# Fitting a minibinder to a YCII-related protein

The target was a YCII-related domain-containing protein from Bacteroidota. The sequence used may represent just one of its domains.

Target sequence: MKKTIVTRHRVGNFDTWLKGHQDRLDIFGPAMSGLKTFQDANDPNSVVMVIEVTDMDKFEAILKDPSNDTLKKKHTVLEPITLSMQVEP

Starting minibinder, 65 residues: SLEEQAEILEREIAALEEEKERTLEEAKAQGASDEDLRAIRMAFLRELAPLWSRLIKVEERIANQ

Modelled complex:
Amino acid sequence: MKKTIVTRHRVGNFDTWLKGHQDRLDIFGPAMSGLKTFQDANDPNSVVMVIEVTDMDKFEAILKDPSNDTLKKKHTVLEPITLSMQVEP
Amino acid sequence: SLEEQAEILEREIAALEEEKERTLEEAKAQGASDEDLRAIRMAFLRELAPLWSRLIKVEERIANQ
């Protein structure tokens, strides 16, 4: 079942983080059909991703996999990462 | 030394990244699909990740000297 999920977090270096785009596509690819990446209009180190999730269980497993923590550090991802789920009014 | 450990890890990472790029280039020349290319990138990611983890830890220790 498809769900649109929105994430937001800060980064230590935007250019470094952006170079990780292919890694994010590869890692999350089994669980998603699309990824759009945004930079906050007023804070260049605040980023948003809009993700079309096709398998929520796989998506959660990937998010919680500690082997991906190294990649987050490499791409300068800063906690907290906020996650917003699509809701139906 | 910590600086020597970092240099060794950086060389190993660079070598593996060069091998990845050659492997991807050869695969593209052979008509590899996007799925095949992803599989290659994921295999190299598994090899690179522990090296990145070790380098990050070494760099943190250098910063804390």

The site spanned two helical stretches of the target. One carried Q22, the acidic D23 and D26, and the nonpolar I27 and P30. The other carried T70, the nonpolar L71, and the basic K73 and K74. The binder's second helix lay across both, and all the changes below fell in that helix.

All structures and outcomes here were computed, not measured. Each design was made from the best one so far, called the current lead, and compared with it.

## The helix face from target D26 to K73

Design 1 made four changes to the starting binder: R41D, M42L, I56V and E60S. R41 had rested against target Q22 and formed a salt bridge with D26, while M42 had touched target D26 and I27. I56 had leaned on target K73, which E60 only grazed. The design was predicted to bind much more weakly, and the start remained the lead. No reliable pose emerged, so the new contacts were unknown. An aspartate facing target D26 would probably repel it, although the other changes may have contributed.

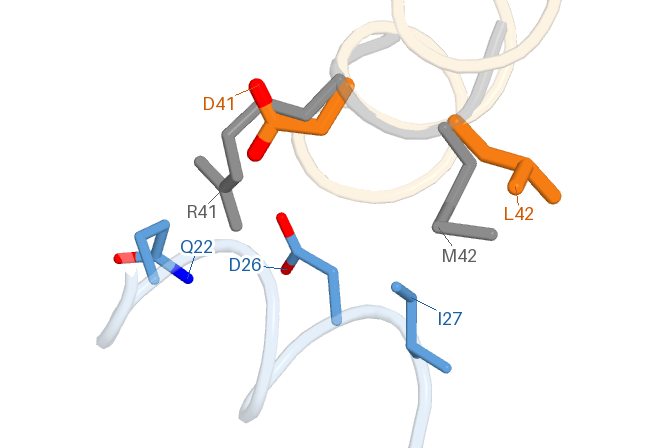
R41D and M42L overlaid on the earlier pose near target Q22, D26 and I27, with old side chains in gray, new ones in orange and target residues in blue. Dashes in these pictures mark polar contacts in a single prediction; the text goes by what most predictions agree on, which may be fewer bonds.

Design 2 combined R46H and A49T. Binder R46 had made no lasting contact with the target, and A49 had only just reached target T70. Computed binding went up, and both changes were carried into a new lead. H46 also lacked a steady partner, but T49 now sat against target T70. The larger threonine may have filled a small gap, though its effect was not separated from that of R46H.

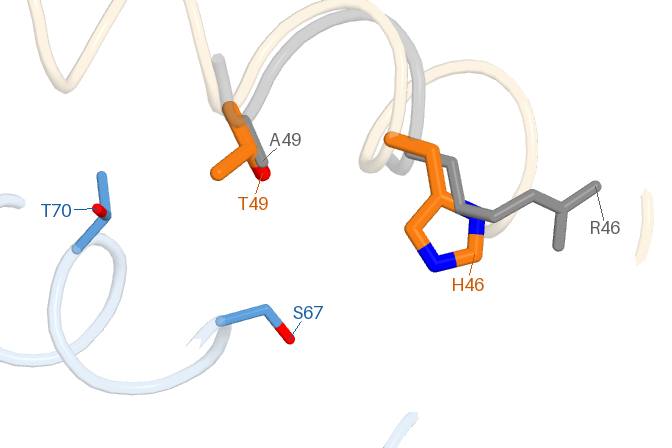
A49T and R46H, shown with target S67 and T70.

Design 3 paired R41L with L45V. Binder R41 had contacted target Q22 and D26, and L45 had nestled among target D23, I27 and L71. This was a far poorer predicted binder and was set aside. It could not be placed on the target with confidence. Leucine cannot form a salt bridge, and valine is shorter than leucine, so the design may have loosened two neighboring anchors at once.

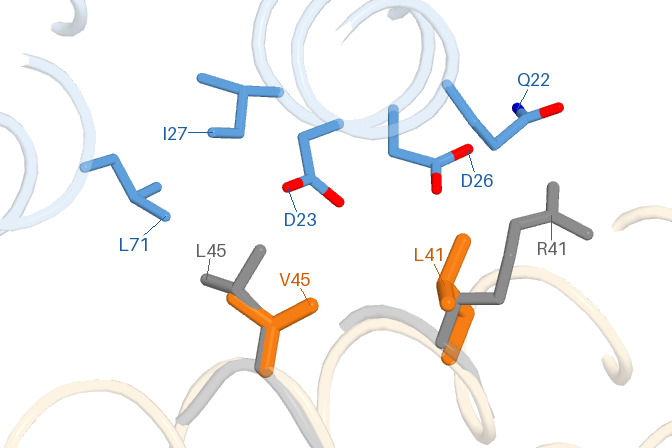
R41L and L45V overlaid on the earlier pose, with target Q22, D23, D26, I27 and L71.

Design 4 introduced R38K, R41N, S53Q and I56S. Binder R38 had hydrogen-bonded to the backbone of target D26 and lain against P30, and R41 had paired with the charge of target D26. Farther along, S53 had brushed target T70, and I56 had touched target K73. Computed binding fell steeply, leaving the lead unchanged. The pose was uncertain. One plausible cause was that the short, neutral asparagine could match neither the reach nor the charge of R41.

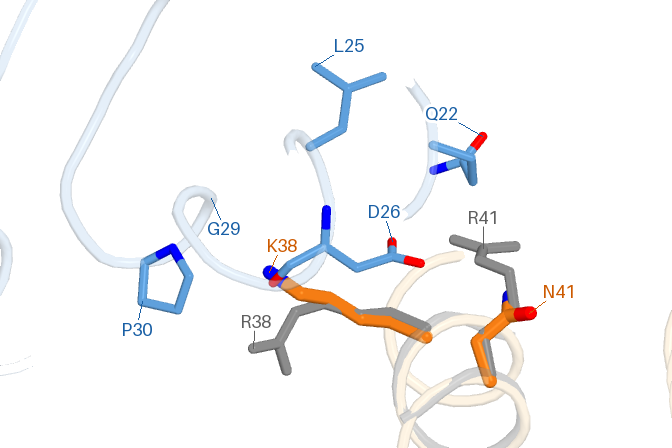
R38K and R41N overlaid on the earlier pose, with target Q22, L25, D26, G29 and P30.

Design 5 carried R38K, M42F, L45K and E60M. Binder R38 and M42 had together covered target D26, I27 and P30, L45 had met target D23, I27 and L71, and E60 had skimmed target K73. The set was predicted to be very harmful and was dropped. No dependable pose was found, even with R41 intact. Burying a charged lysine against target I27 and L71 would likely be costly, and the rigid phenylalanine may have fitted less easily than methionine.

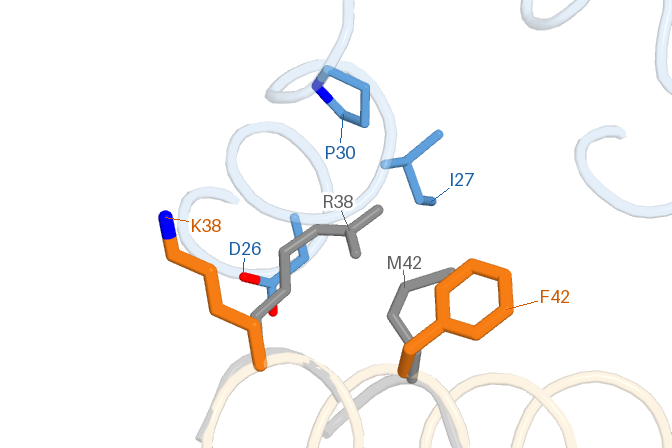
R38K and M42F overlaid on the earlier pose, with target D26, I27 and P30.

Design 6 tried R38E, R41A, L45Y and I56G. Both arginines had engaged target D26, L45 had reached from target D23 and I27 to L71, and I56 had contacted target K73. The design was predicted to bind far more weakly, so the lead stood. Its placement was unresolved, and several causes were plausible. It removed two positive charges near an acidic residue, added a negative one, enlarged a central side chain and introduced glycine, which tends to destabilize helices.

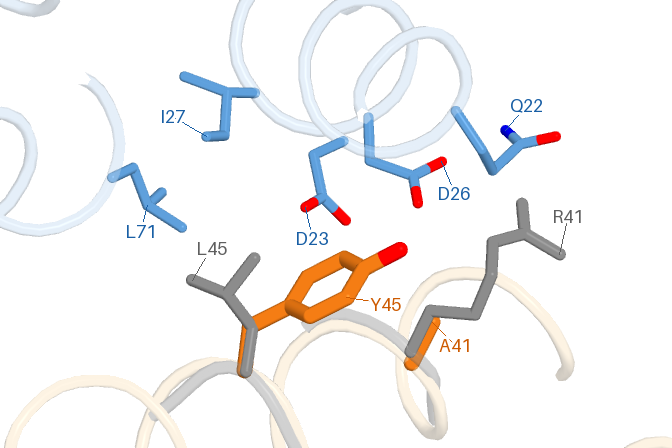
L45Y and R41A overlaid on the earlier pose, with target Q22, D23, D26, I27 and L71.

## The patch from target T70 to K74 and the edge near P30

Design 7 brought together D36E, W52Y, S53A and K57D. Binder W52 had lain against target L71 and K74, and S53 had lightly touched target T70. D36 and K57 had no consistent target partners. The result was a better predicted binder, which became the current lead with all four changes. Y52 kept the tryptophan's partners, A53 settled against target T70, and E36 and D57 made no steady contact. A smaller aromatic ring apparently sufficed, and alanine may have helped through closer packing or its preference for helices. No single change could be credited.

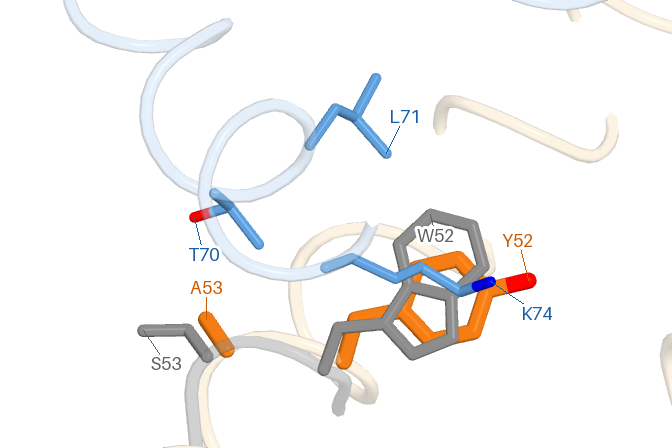
W52Y and S53A, shown with target T70, L71 and K74.

Design 8 made the changes R38P, L45P, T49R and I56T. In the current lead, R38 touched target D26, L45 met target I27 and L71, T49 met target T70, and I56 lay along target K73 and K74. Computed binding dropped sharply, and none of the changes was kept. There was no trustworthy pose to inspect. Proline lacks the backbone amide hydrogen used in helical hydrogen bonds, so two of them probably distorted the binding helix.

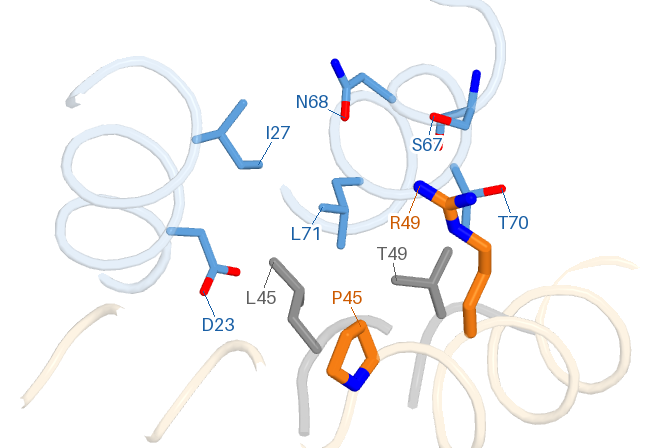
T49R and L45P overlaid on the earlier pose, with target D23, I27, S67, N68, T70 and L71.

Design 9 combined R38Y and Y52D. Binder R38 had rested on target D26, and Y52 on target L71 and K74. The design was predicted to bind more weakly and was not retained. Y38 hydrogen-bonded to the backbone of target I27 and touched P30, while D52 formed a salt bridge with target K74 but lost L71. An exposed salt bridge may have been a poor trade for an aromatic ring covering nonpolar surface. Removing the arginine near target D26 could also have mattered.

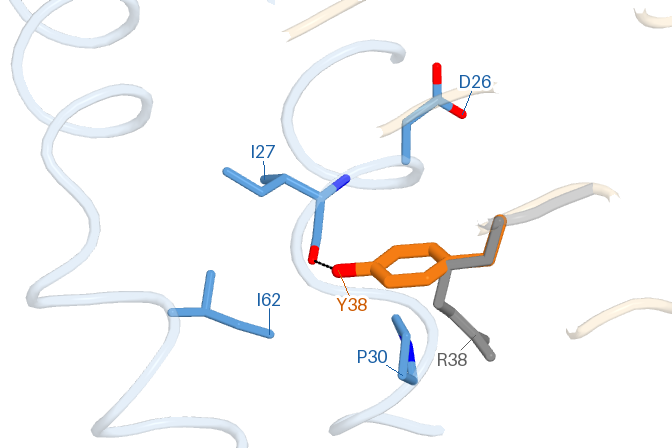
R38Y, with the earlier binder overlaid on the new pose, near target D26, I27, P30 and I62.

Design 10 introduced R38N, R41N, L45F and A53L. The arginines had contacted target D26, with R41 also reaching target Q22. L45 had touched target I27 and L71, and A53 target T70. This was a much poorer predicted binder, and the lead was kept. No clear binding arrangement appeared. The loss of charge pairing was a likely contributor, perhaps compounded by crowding at binder positions 45 and 53.

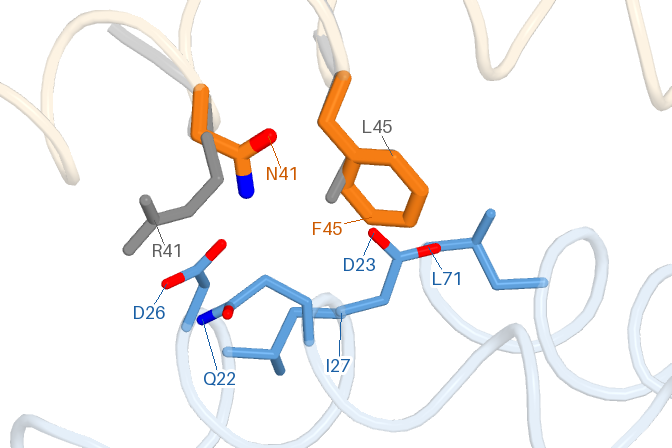
L45F and R41N overlaid on the earlier pose, with target Q22, D23, D26, I27 and L71.

Design 11 paired R38N with T49F, replacing residues that had touched target D26 and T70, respectively. The pair was predicted to be strongly harmful and was discarded. The pose was unreliable although binder R41 and L45 remained. Phenylalanine may have been too large for the space beside target T70, but the loss of R38 offered another explanation.

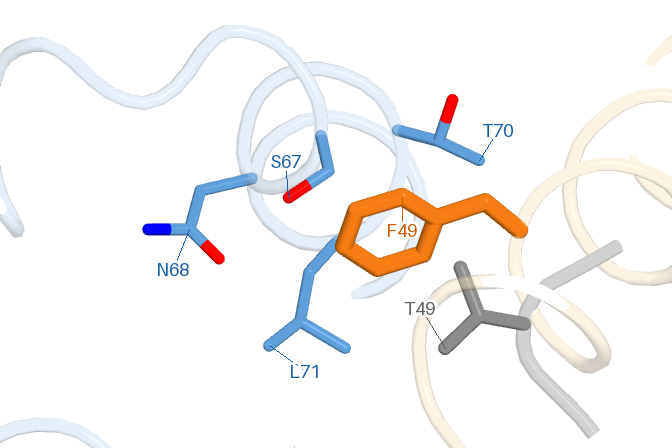
T49F, shown with target S67, N68, T70 and L71.

## The surface bordering the interface

Design 12 carried D34E, A39Q, L48K and N64R. None of the original residues had been in steady contact with the target. The design was predicted to bind more tightly, and all four changes passed into a new lead. The new residues made no steady target contacts either, so their contacts did not explain the gain. A more stable helix or a more favorable charge distribution was possible. In this model, the unchanged binder E60 formed a salt bridge with target K73.

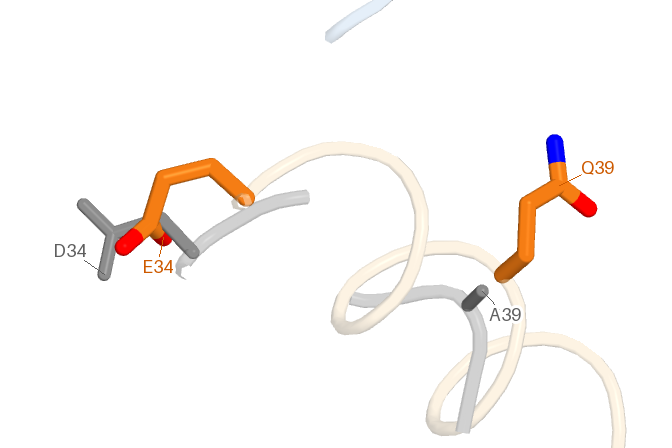
D34E and A39Q, with no target residue near enough to be drawn.

## The nonpolar center and its charged flanks

Design 13 tried R38Y, R41F, L45H and E60I. Binder R38 had bonded to the backbone of target D26, and L45 had sat among target D23, I27 and L71. R41 and E60 had formed salt bridges with target D26 and K73, respectively. Computed binding went down greatly, and the lead held. The binder had no well-defined placement. Neither phenylalanine nor isoleucine could sustain a salt bridge, and the polar histidine probably suited the center less well than leucine.

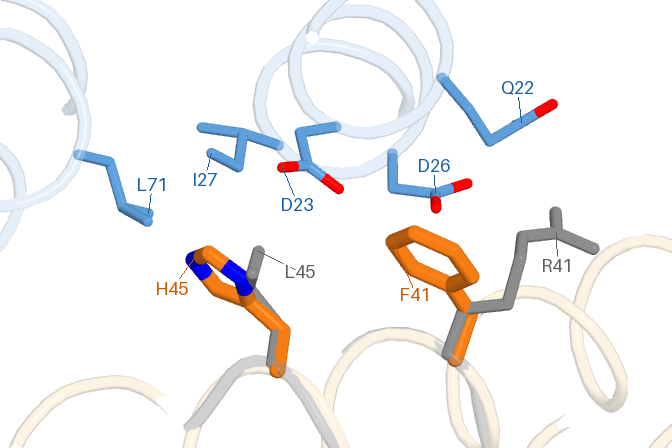
L45H and R41F overlaid on the earlier pose, with target Q22, D23, D26, I27 and L71.

Design 14 combined L45V and E60G. Binder L45 had touched target D23, I27 and L71, and E60 had paired with target K73. The design was predicted to bind much more weakly and was set aside. The binder shifted on the target, V45 reached only target L71, and G60 had no stable partner. Valine appeared too short to span both target stretches, although the lost salt bridge and the flexibility of glycine may have shared the blame.

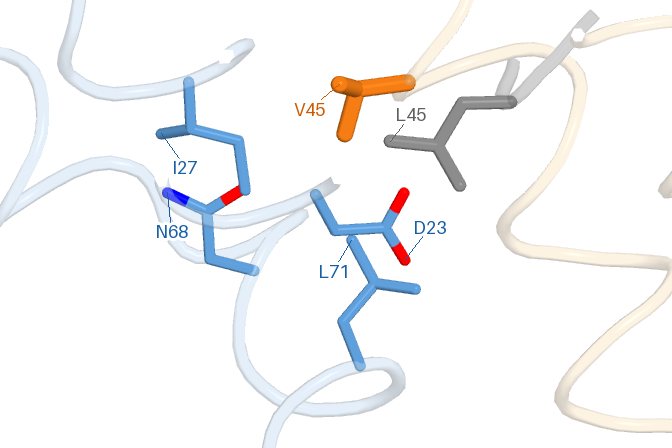
L45V, shown with target D23, I27, N68 and L71.

Design 15 made the changes R38Y, R41Q, L45V and E60S. The arginines had together covered target Q22, D26 and P30, L45 had met target D23, I27 and L71, and E60 had bridged to target K73. It was a far poorer predicted binder and did not replace the lead. Its pose was too uncertain to reveal contacts. Glutamine and serine are polar but uncharged, so attraction probably weakened on both flanks while valine left the center underfilled.

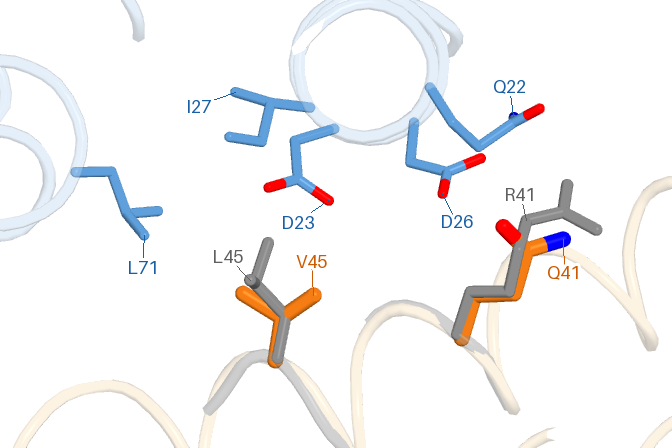
L45V and R41Q overlaid on the earlier pose, with target Q22, D23, D26, I27 and L71.

Design 16 introduced Y52F, A53V, I56E and E60K. Binder Y52 had covered target L71 and K74, and A53 only grazed target T70 in this lead. I56 had lain along target K73 and K74, and E60 had paired with target K73. Computed binding fell a long way, and the changes were rejected. F52 kept the tyrosine's partners, and V53 pressed against target T70. E56 gained a salt bridge with target K73 but lost the isoleucine's packing, while K60 put a positive charge near that same lysine. Repulsion and lost packing likely outweighed the new pairing.

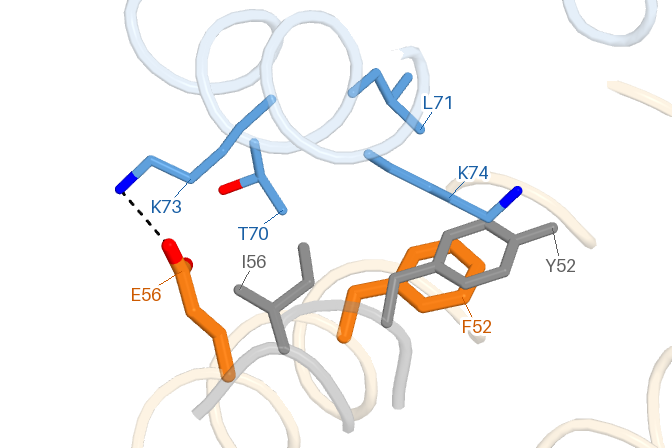
Y52F and I56E, shown with target T70, L71, K73 and K74.

## The interface as a whole

Design 12 was the best overall, a far better predicted binder than the start, with a confidently modelled interface. It had accumulated R46H and A49T, then D36E, W52Y, S53A and K57D, and then D34E, A39Q, L48K and N64R.

Final sequence: SLEEQAEILEREIAALEEEKERTLEEAKAQGASEEELRQIRMAFLHEKTPLYARLIDVEERIARQ

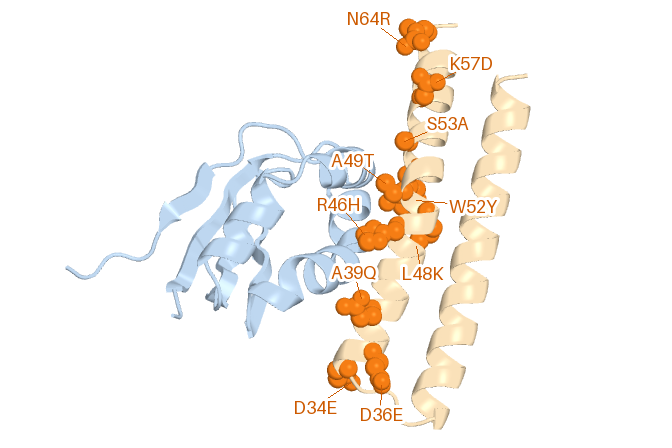
The final complex, with the target in pale blue, the binder in pale orange and side chains that differ from the start as orange spheres.

The predictions favored a helix that was positive at one end of its binding face, nonpolar in the middle and negative at the other end. At the positive end, binder R38 bonded to the backbone of target D26, R41 paired with its side chain, and M42 covered target D26 and I27. In the center, leucine at binder position 45 spanned target I27 and L71. Beyond it, the favored pattern was small residues at 49 and 53 near target T70, an aromatic ring at 52 against target L71 and K74, isoleucine at 56 along the target lysines, and glutamate at 60 opposite target K73.

Because changes always came in groups, these preferences remained inferences. Every design that replaced binder R41 or L45 was predicted to bind far more weakly, making them the strongest candidates to preserve. The predictions also disfavored designs that gave up R38 or I56, put a bulky residue at 49, traded the ring at 52 for an acid, placed proline or glycine in the binding helix, or brought a like charge up to target D26 or K73.